Mutations in a nanobody against an McrBC restriction component

Target, the McrBC 5-methylcytosine restriction system component from unclassified Anaerolineae: MIESEKKKLDRYMHRYLHEHLPDCTVRDEHRLQGMLAYDVRRNPRGHRAPAPRPDFVILEGTRIAAMLDTKYRDLWELSLPREMLYQLVIYATSREAGGRAAILYPTLNPAAQEACIEVRDPLAGGRRAEVILRPVDMLRLERLVVSPHTAQQARAAVAYARWLAMGKPGIAG

Starting nanobody, numbered sequentially rather than by an antibody scheme: QVQLVESGGGLVQAGGSLRLSCAASGSIFVLSTMGWYRQAPGKQRELVAAINFFGDTKYADSVKGRFTLSRDNAKNTVYLQMNSLKPEDTAVYYCNVGGSSGYWGQGTQVTVSS

The predicted pose of the binder on its target:
């Protein structure tokens, strides 16, 4: 898979969410500042840690409603790679995420369902965070984008955008 | 398992047209590129045209302006409209999903006579 195809998927998803979530701001490349930092007492060379960057952040006003990545891989058919899981765990454990991050992946399978990976405390137990694997029905998405818009079709496009972004029935729906 | 069903090849006079189609079925990544390669006798297989889910296309220089590739995502089918055919377009045309390491059809012969 070439990198340009992932960028096309990212642009497509960004545009769809932006156009169909009018009450939200959709930001790309949001940096999680201050999450990873060298201990100032033990950094003799003065290096800086890189800041994690989710593909999308959904804002309702100033509040982060969702942190999302996309993956150019059918995660209904194939497992989530370790590296991606670790990134999502980092996003989900940030204070800004409220304990949750999701990865959106394209699929043709209309029976595909959300999956959830619990991030647990290895010593104390209990759930620290969730990583959600959320299928995108690409044929449904295409129909919602290319069809002539009736009011019903527009409401369906908004409802699907809210589901993709947040994973639960929208407050408006 | 992926199956590729090709149709539309045949014999045509130079300057004529043909339309190839390829329907894919089975466990295919939805965003895999689909397209056509061709192989003439004694030559290496070469890309003719490719298209992704979003409709972005890529053509070999030798066919630009004459060939048009389109895709029906609901049917997982690609169509190659070949116009202004030349004898040098004579080859076995192979449907492909996912590039060189992906899936291949059995091939369909296109013969362009002078």
């Amino acid at each position: 898979m070439i990198e340009s195809e992932k960028k096309k998927l990212d642009r497509y998803m960004h545009r769809y969410l932006h156009e169909h979530l009018p009450d939200c701001t959709v930001r790309d490349e949001h940096r999680l500042q201050g999450m990873l930092a060298y201990d100032v007492r033990r950094n003799p060379r003065g290096h800086r840690a890189p800041a994690p960057r989710p593909d999308f952040v959904i804002l309702e006003g100033t509040r982060i409603a969702a942190m999302l990545d996309t993956k150019y891989r059918d995660l209904w058919e194939l497992s989530l790679p370790r590296e991606m899981l670790y990134q999502l765990v980092i996003y989900a454990t940030s204070r800004e995420a409220g304990g949750r991050a999701a990865i959106l992946y394209p699929t043709l399978n209309p029976a595909a369902q959300e999956a959830c990976i619990e991030v647990r405390d290895p010593l104390a137990g209990g759930r620290r965070a969730e990583v959600i694997l959320r299928p995108v029905d690409m044929l449904r998405l295409e129909r919602l984008v290319v069809s002539p818009h009736t009011a019903q079709q527009a409401r369906a496009a908004v409802a699907y955008a809210r589901w993709l972004a947040m994973g639960k029935p929208g407050i408006a729906g | 398992q992926v199956q590729l069903v090709e149709s539309g090849g045949g014999l045509v006079q130079a300057g004529g047209s043909l339309r190839l189609s390829c329907a894919a079925s089975g466990s295919i990544f939805v965003l895999s590129t689909m397209g056509w390669y061709r192989q003439a006798p004694g030559k290496q297989r070469e890309l003719v045209a490719a298209i992704n889910f979003f409709g972005d296309t890529k053509y070999a220089d030798s066919v630009k302006g004459r060939f048009t590739l389109s895709r029906d995502n609901a049917k997982n089918t690609v169509y190659l409209q070949m116009n202004s055919l030349k004898p040098e377009d004579t080859a076995v045309y192979y449907c492909n999903v996912g590039g060189s390491s992906g899936y291949w059809g059995q091939g369909t012969q296109v013969t362009v006579s002078s």

The structures and binding effects are computed, not measured, and may be mistaken.

1. Once the binder carries V to T at position 30 and L to I at position 31, it is predicted to bind far more loosely. In the parent, these CDR1 residues cover a largely hydrophobic surface, V30 against target P106, T107, L108 and M138, and L31 against target L9, Y72 and P106. The variant cannot be placed reliably, so either the added hydroxyl or the altered branching could be responsible.

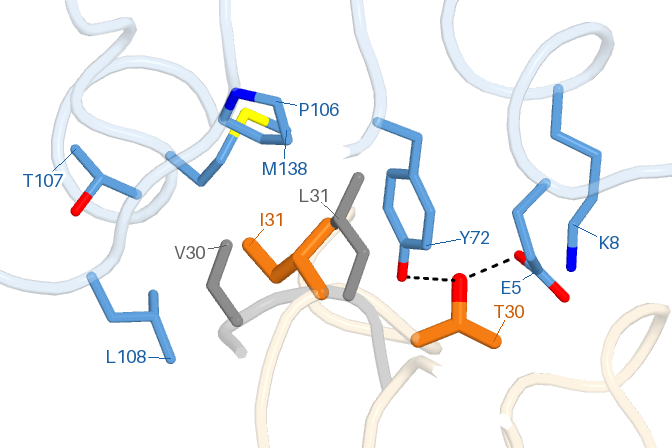
V to T at position 30 and L to I at 31, old side chains gray and new orange, with target residues including Y72, P106 and M138 in blue. Each close-up shows one of several predicted models, with close polar atoms joined by dashes; the text goes by what most predictions agree on, which may be fewer bonds.

2. All told, the variant with F to H at position 29 and N to E at position 52 is predicted to bind more strongly. In CDR2, E52 trades a hydrogen bond to target E5 for a salt bridge with target K8, while H29 keeps target Y72 but lets go of R73, D74 and P106. The pose shifts, and binder L31 and T33 gain hydrogen bonds to target K8. Charge pairing is a plausible cause, though the mutations are not separated. This becomes the parent.

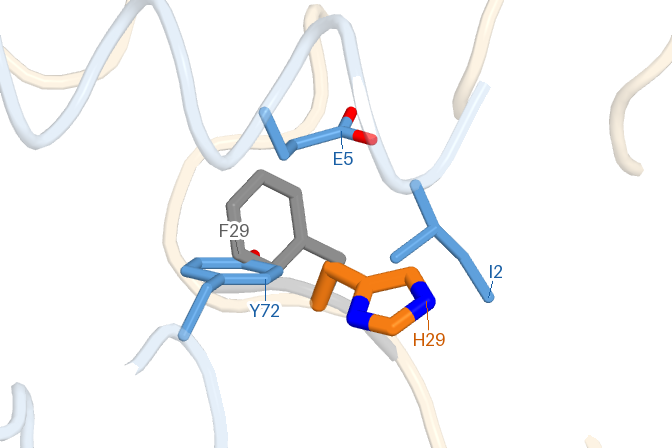
F to H at position 29 near target I2, E5 and Y72, with the old binder laid onto the new pose.

3. With G to W at position 98, modelled recognition of the target is about equal to the parent's. This CDR3 glycine only grazes target M1, whereas the indole rests against target I2. Extra contact at the target's N-terminus apparently buys little, and the mutation is not kept.

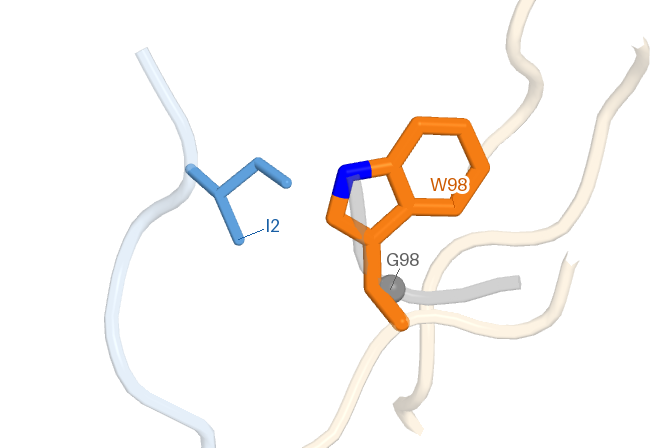
G to W at position 98, beside target I2.

4. For V to I at position 30, predicted affinity rises. I30 keeps target P106, L108 and M138 and adds T107. Its backbone hydrogen bond to target Y72 goes, while binder H29 gains a bond to that residue's backbone. The extra carbon probably fills the hydrophobic patch better, and I30 is carried forward.

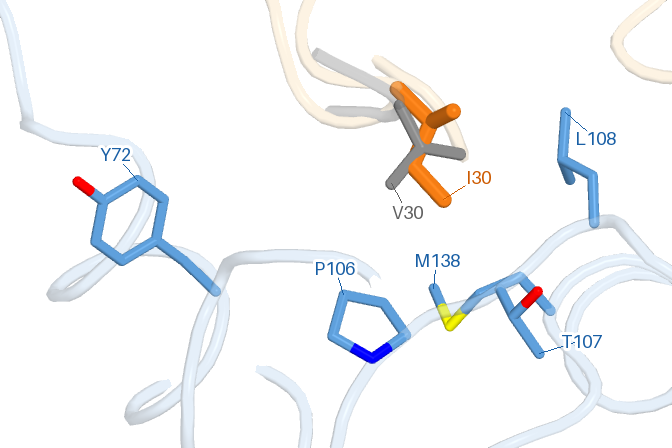
V to I at position 30, with target Y72, P106, T107, L108 and M138.

5. Here is how I to M at position 30 with T to E at position 33 comes out: predicted binding is better. M30 holds the same patch and adds both packing and a backbone hydrogen bond with target Y72, which binder L31 also engages as H29 withdraws. E33 loses threonine's hydrogen bond to target K8 and hardly reaches it. The contacts suggest that the long, flexible methionine helps, but neither mutation is tested alone. Both enter the parent.

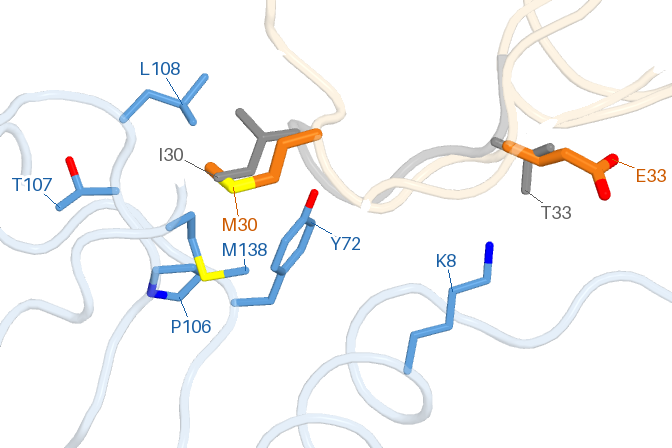
I to M at position 30 and T to E at 33, with target K8, Y72, P106 and M138.

6. Once F to H at position 53 and G to A at position 99 are in place, modelled binding is much looser. The parent's F53 lies against target L108 and M138, while its G99 just brushes target I2. No dependable pose emerges. Histidine may be too polar for those neighbours, though the alanine could also matter.

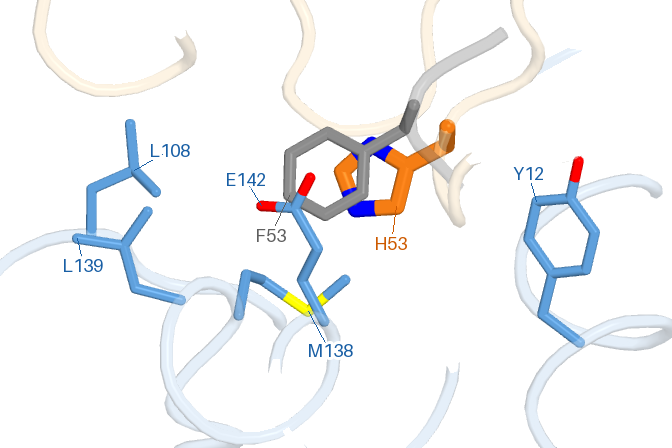
F to H at position 53, near target L108, M138 and L139.

7. Taken together, E to G at position 52 and F to N at position 54 weaken predicted binding greatly. They remove the carboxylate that pairs with target K8 and the ring that sits among target Y12, M138, L141, E142 and V145. Either loss could be costly, and the variant has no trustworthy pose to inspect.

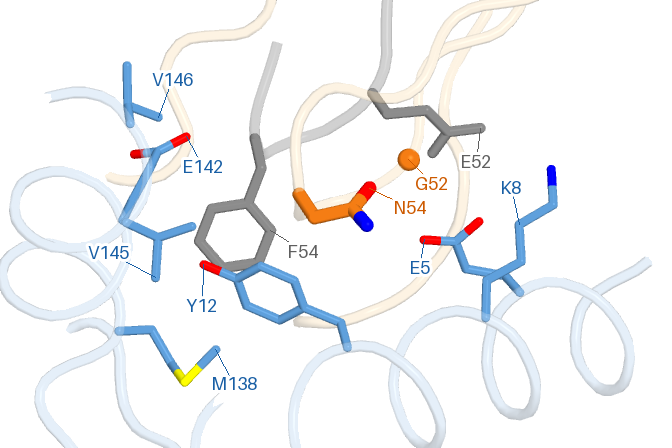
E to G at position 52 and F to N at 54, with target K8, Y12, M138 and V145.

8. With L to Y at position 31 and F to Y at position 53, computed recognition is far poorer than the parent's. Binder L31 nestles among target E5, K8, L9, Y12 and Y72, where a tyrosine may not fit, and a hydroxyl at 53 may sit badly by target L108 and M138. Without a reliable pose, both ideas remain conjecture.

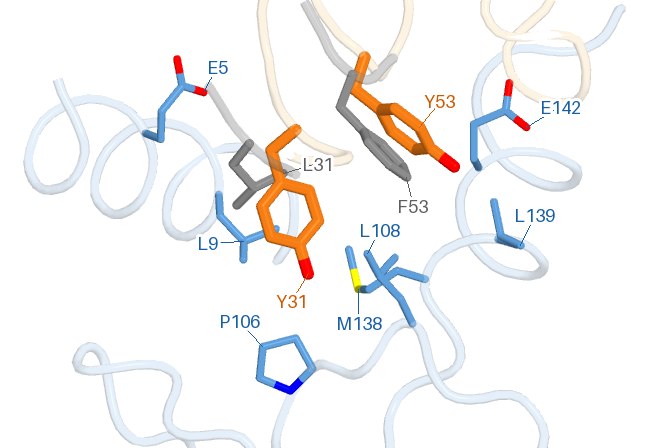
L to Y at position 31 and F to Y at 53, near target L9, L108 and M138.

9. For L to V at position 31 with S to L at position 100, expected affinity falls steeply. V31 touches only target E5, losing leucine's other packing and its backbone hydrogen bonds to target K8 and Y72. Binder position 100 makes no lasting contact before or after, so valine's shorter reach is the likelier cause.

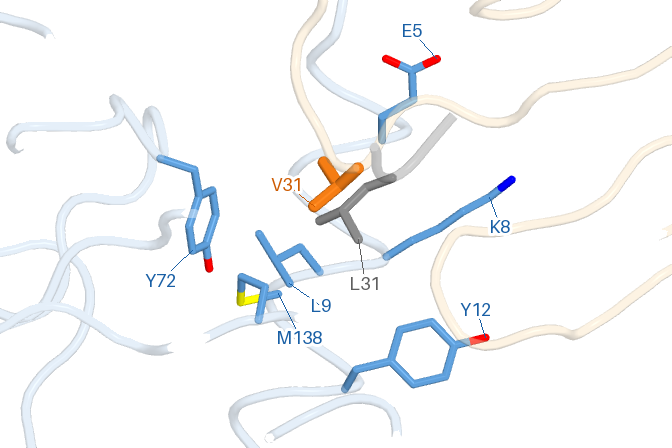
L to V at position 31, among target E5, K8, L9, Y12 and Y72.

10. The story for E to L at position 52 is much worse predicted binding. The salt bridge to target K8 disappears, and leucine merely skims target Y12. Binder M30 and L31 also lose their backbone hydrogen bonds to target Y72. As a lone mutation, this suggests that the charge pair matters and helps keep CDR1 seated.

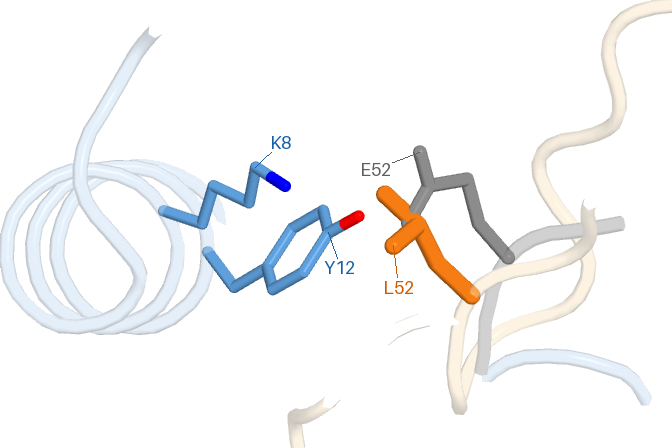
E to L at position 52, with target K8 and Y12.

11. Once F to G at position 54 and G to D at position 99 are made, the binder is expected to hold far more loosely. No convincing pose is found. Glycine offers nothing to replace the ring between target Y12 and the helix bearing L141 and V145, although a new charge near target I2 might also hurt.

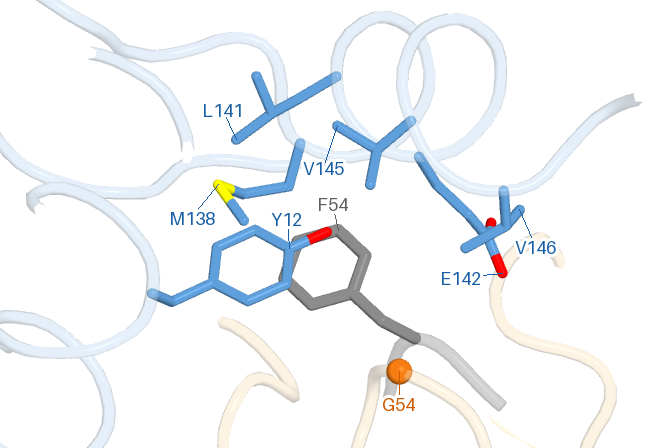
F to G at position 54, with target Y12, M138, L141 and V145.

12. Overall, H to L at position 29 with L to S at position 31 gives much weaker modelled binding. L29 leans on target Y72. S31 hydrogen bonds to the backbone of target E5, but gives up packing against target K8 and Y12 and the backbone bonds to K8 and Y72. A small polar group seems a poor exchange for leucine's bulk.

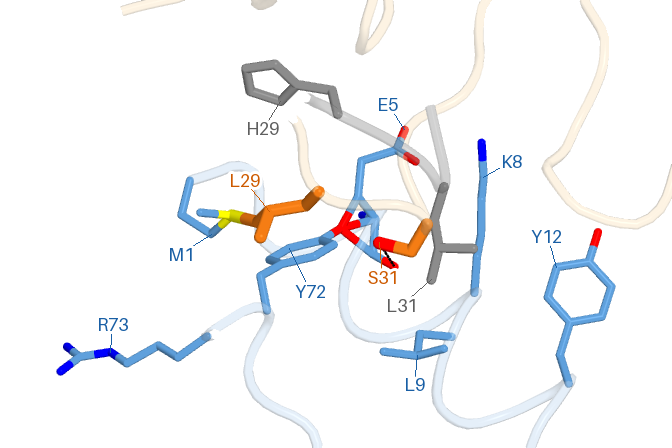
H to L at position 29 and L to S at 31, near target E5, K8, Y12 and Y72.

13. In the variant with L to V at position 31 and F to S at position 53, predicted recognition is far poorer. Both side chains shrink, presumably reducing hydrophobic contact around target L9, Y12, L108 and M138, but the pose is too uncertain to confirm it.

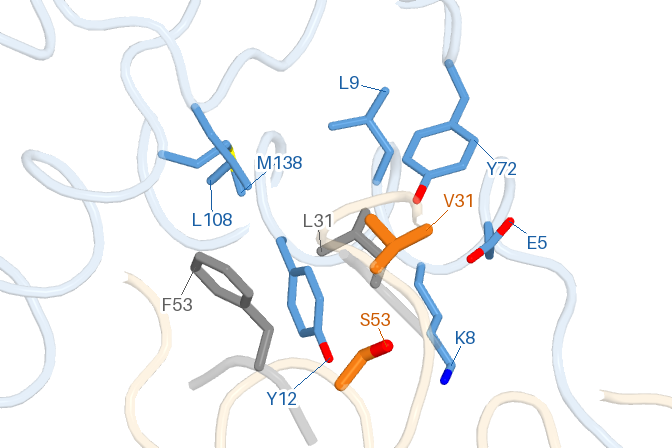
L to V at position 31 and F to S at 53, laid onto the parent's pose, with target L9, Y12, L108 and M138.

14. For H to L at position 29 with E to F at position 52, computed affinity drops sharply. F52 scarcely meets target K8 and Y12, and binder E33 takes over the salt bridge to K8. L29 moves onto target P106, L108 and M138, while binder M30 loses target P106, T107 and its backbone bond to Y72. The substitute contacts apparently cannot make up for the original arrangement.

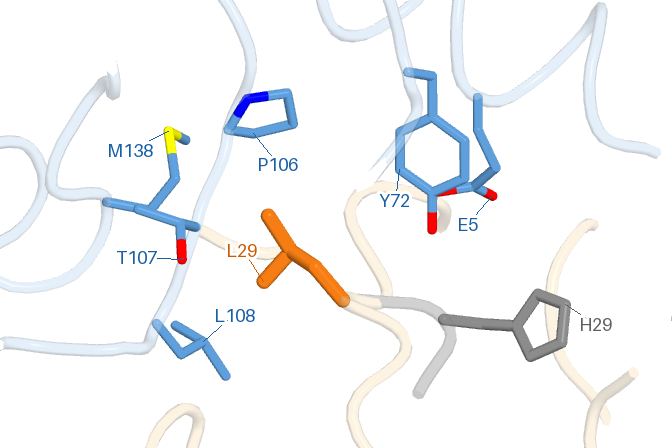
H to L at position 29, with target Y72, P106, L108 and M138.

15. As for F to N at position 54 with D to S at position 56, the variant is predicted to bind far worse. It has no reliable pose. The parent's D56 makes no steady contact, so suspicion falls on losing the ring against target Y12 and M138, though that change is not isolated.

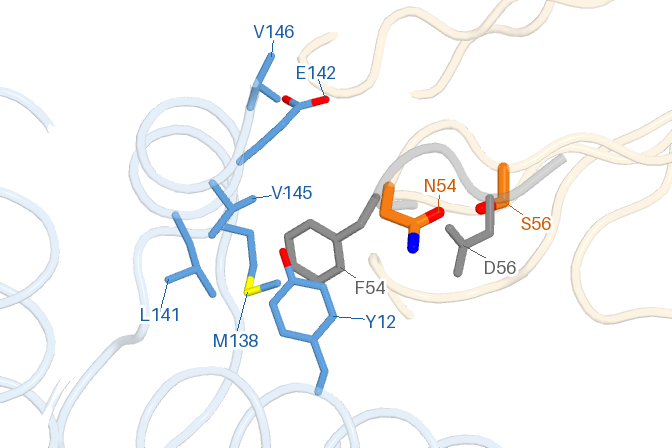
F to N at position 54 and D to S at 56, near target Y12, M138 and V145.

16. Once E to I at position 52 is introduced, modelled binding is far looser, and the binder cannot be positioned with confidence. Like leucine, isoleucine has no way to pair with target K8, which again points to a need for the carboxylate.

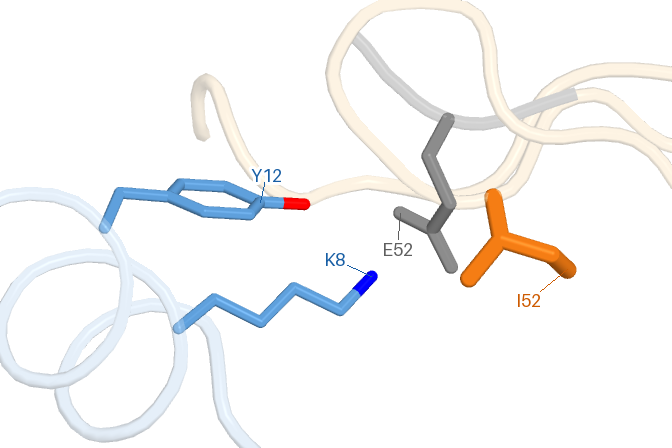
E to I at position 52, laid onto the parent's pose, with target K8 and Y12.

17. All told, H to I at position 29 with M to D at position 30 is predicted to bind much more weakly. The parent's H29 is marginal to the interface, whereas its M30 spans target Y72, P106, T107, L108 and M138. Burying a charge there is probably costly, but no credible pose is available to show it.

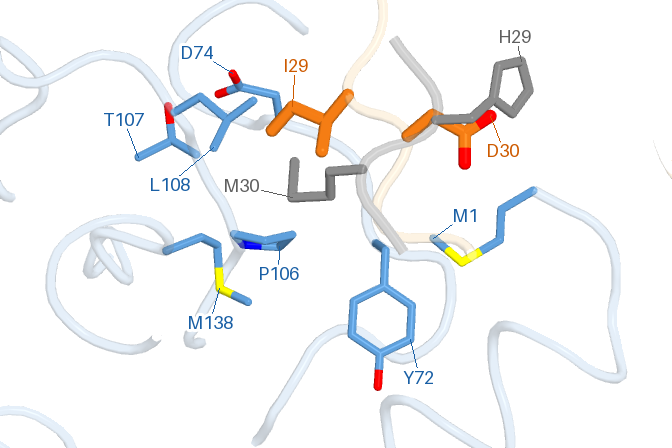
H to I at position 29 and M to D at 30, with target Y72, P106, L108 and M138.

The best design is variant 5, carrying H29, M30, E33 and E52: QVQLVESGGGLVQAGGSLRLSCAASGSIHMLSEMGWYRQAPGKQRELVAAIEFFGDTKYADSVKGRFTLSRDNAKNTVYLQMNSLKPEDTAVYYCNVGGSSGYWGQGTQVTVSS

It is predicted to bind far better than the starting nanobody, with moderate confidence in the modelled interface.

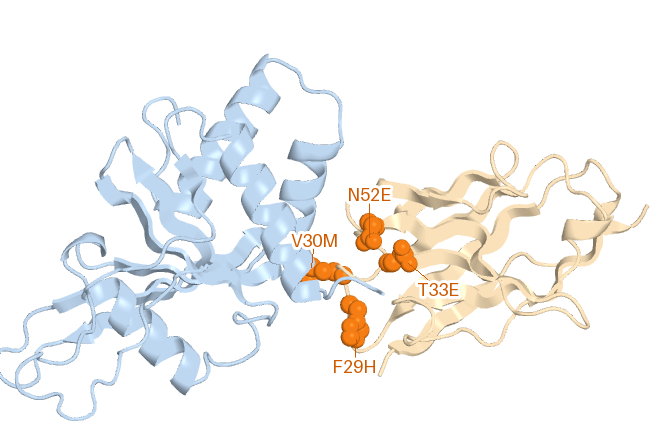
The final complex, target pale blue and binder pale orange, with side chains that differ from the start as orange spheres.

Against this target, the predictions favor hydrophobic contacts from CDR1 and CDR2 beside a salt bridge. Binder position 30 suits a nonpolar side chain larger than valine, such as isoleucine or methionine, over target P106, L108 and M138. Position 52 suits glutamate, facing target K8. The models also favor keeping binder L31 among target L9, Y12 and Y72, binder F53 on target L108 and M138, and binder F54 between target Y12 and V145, although those three are only ever changed alongside other mutations.

Binder S32 and framework N73 add hydrogen bonds to target E5 and E142, respectively, while extra CDR3 bulk at position 98 brings no predicted gain. The predictions argue against a hydrophobic residue at 52 and, less directly, against an acid at 30, a differently sized or branched side chain at 31, and smaller or more polar replacements at 53 and 54.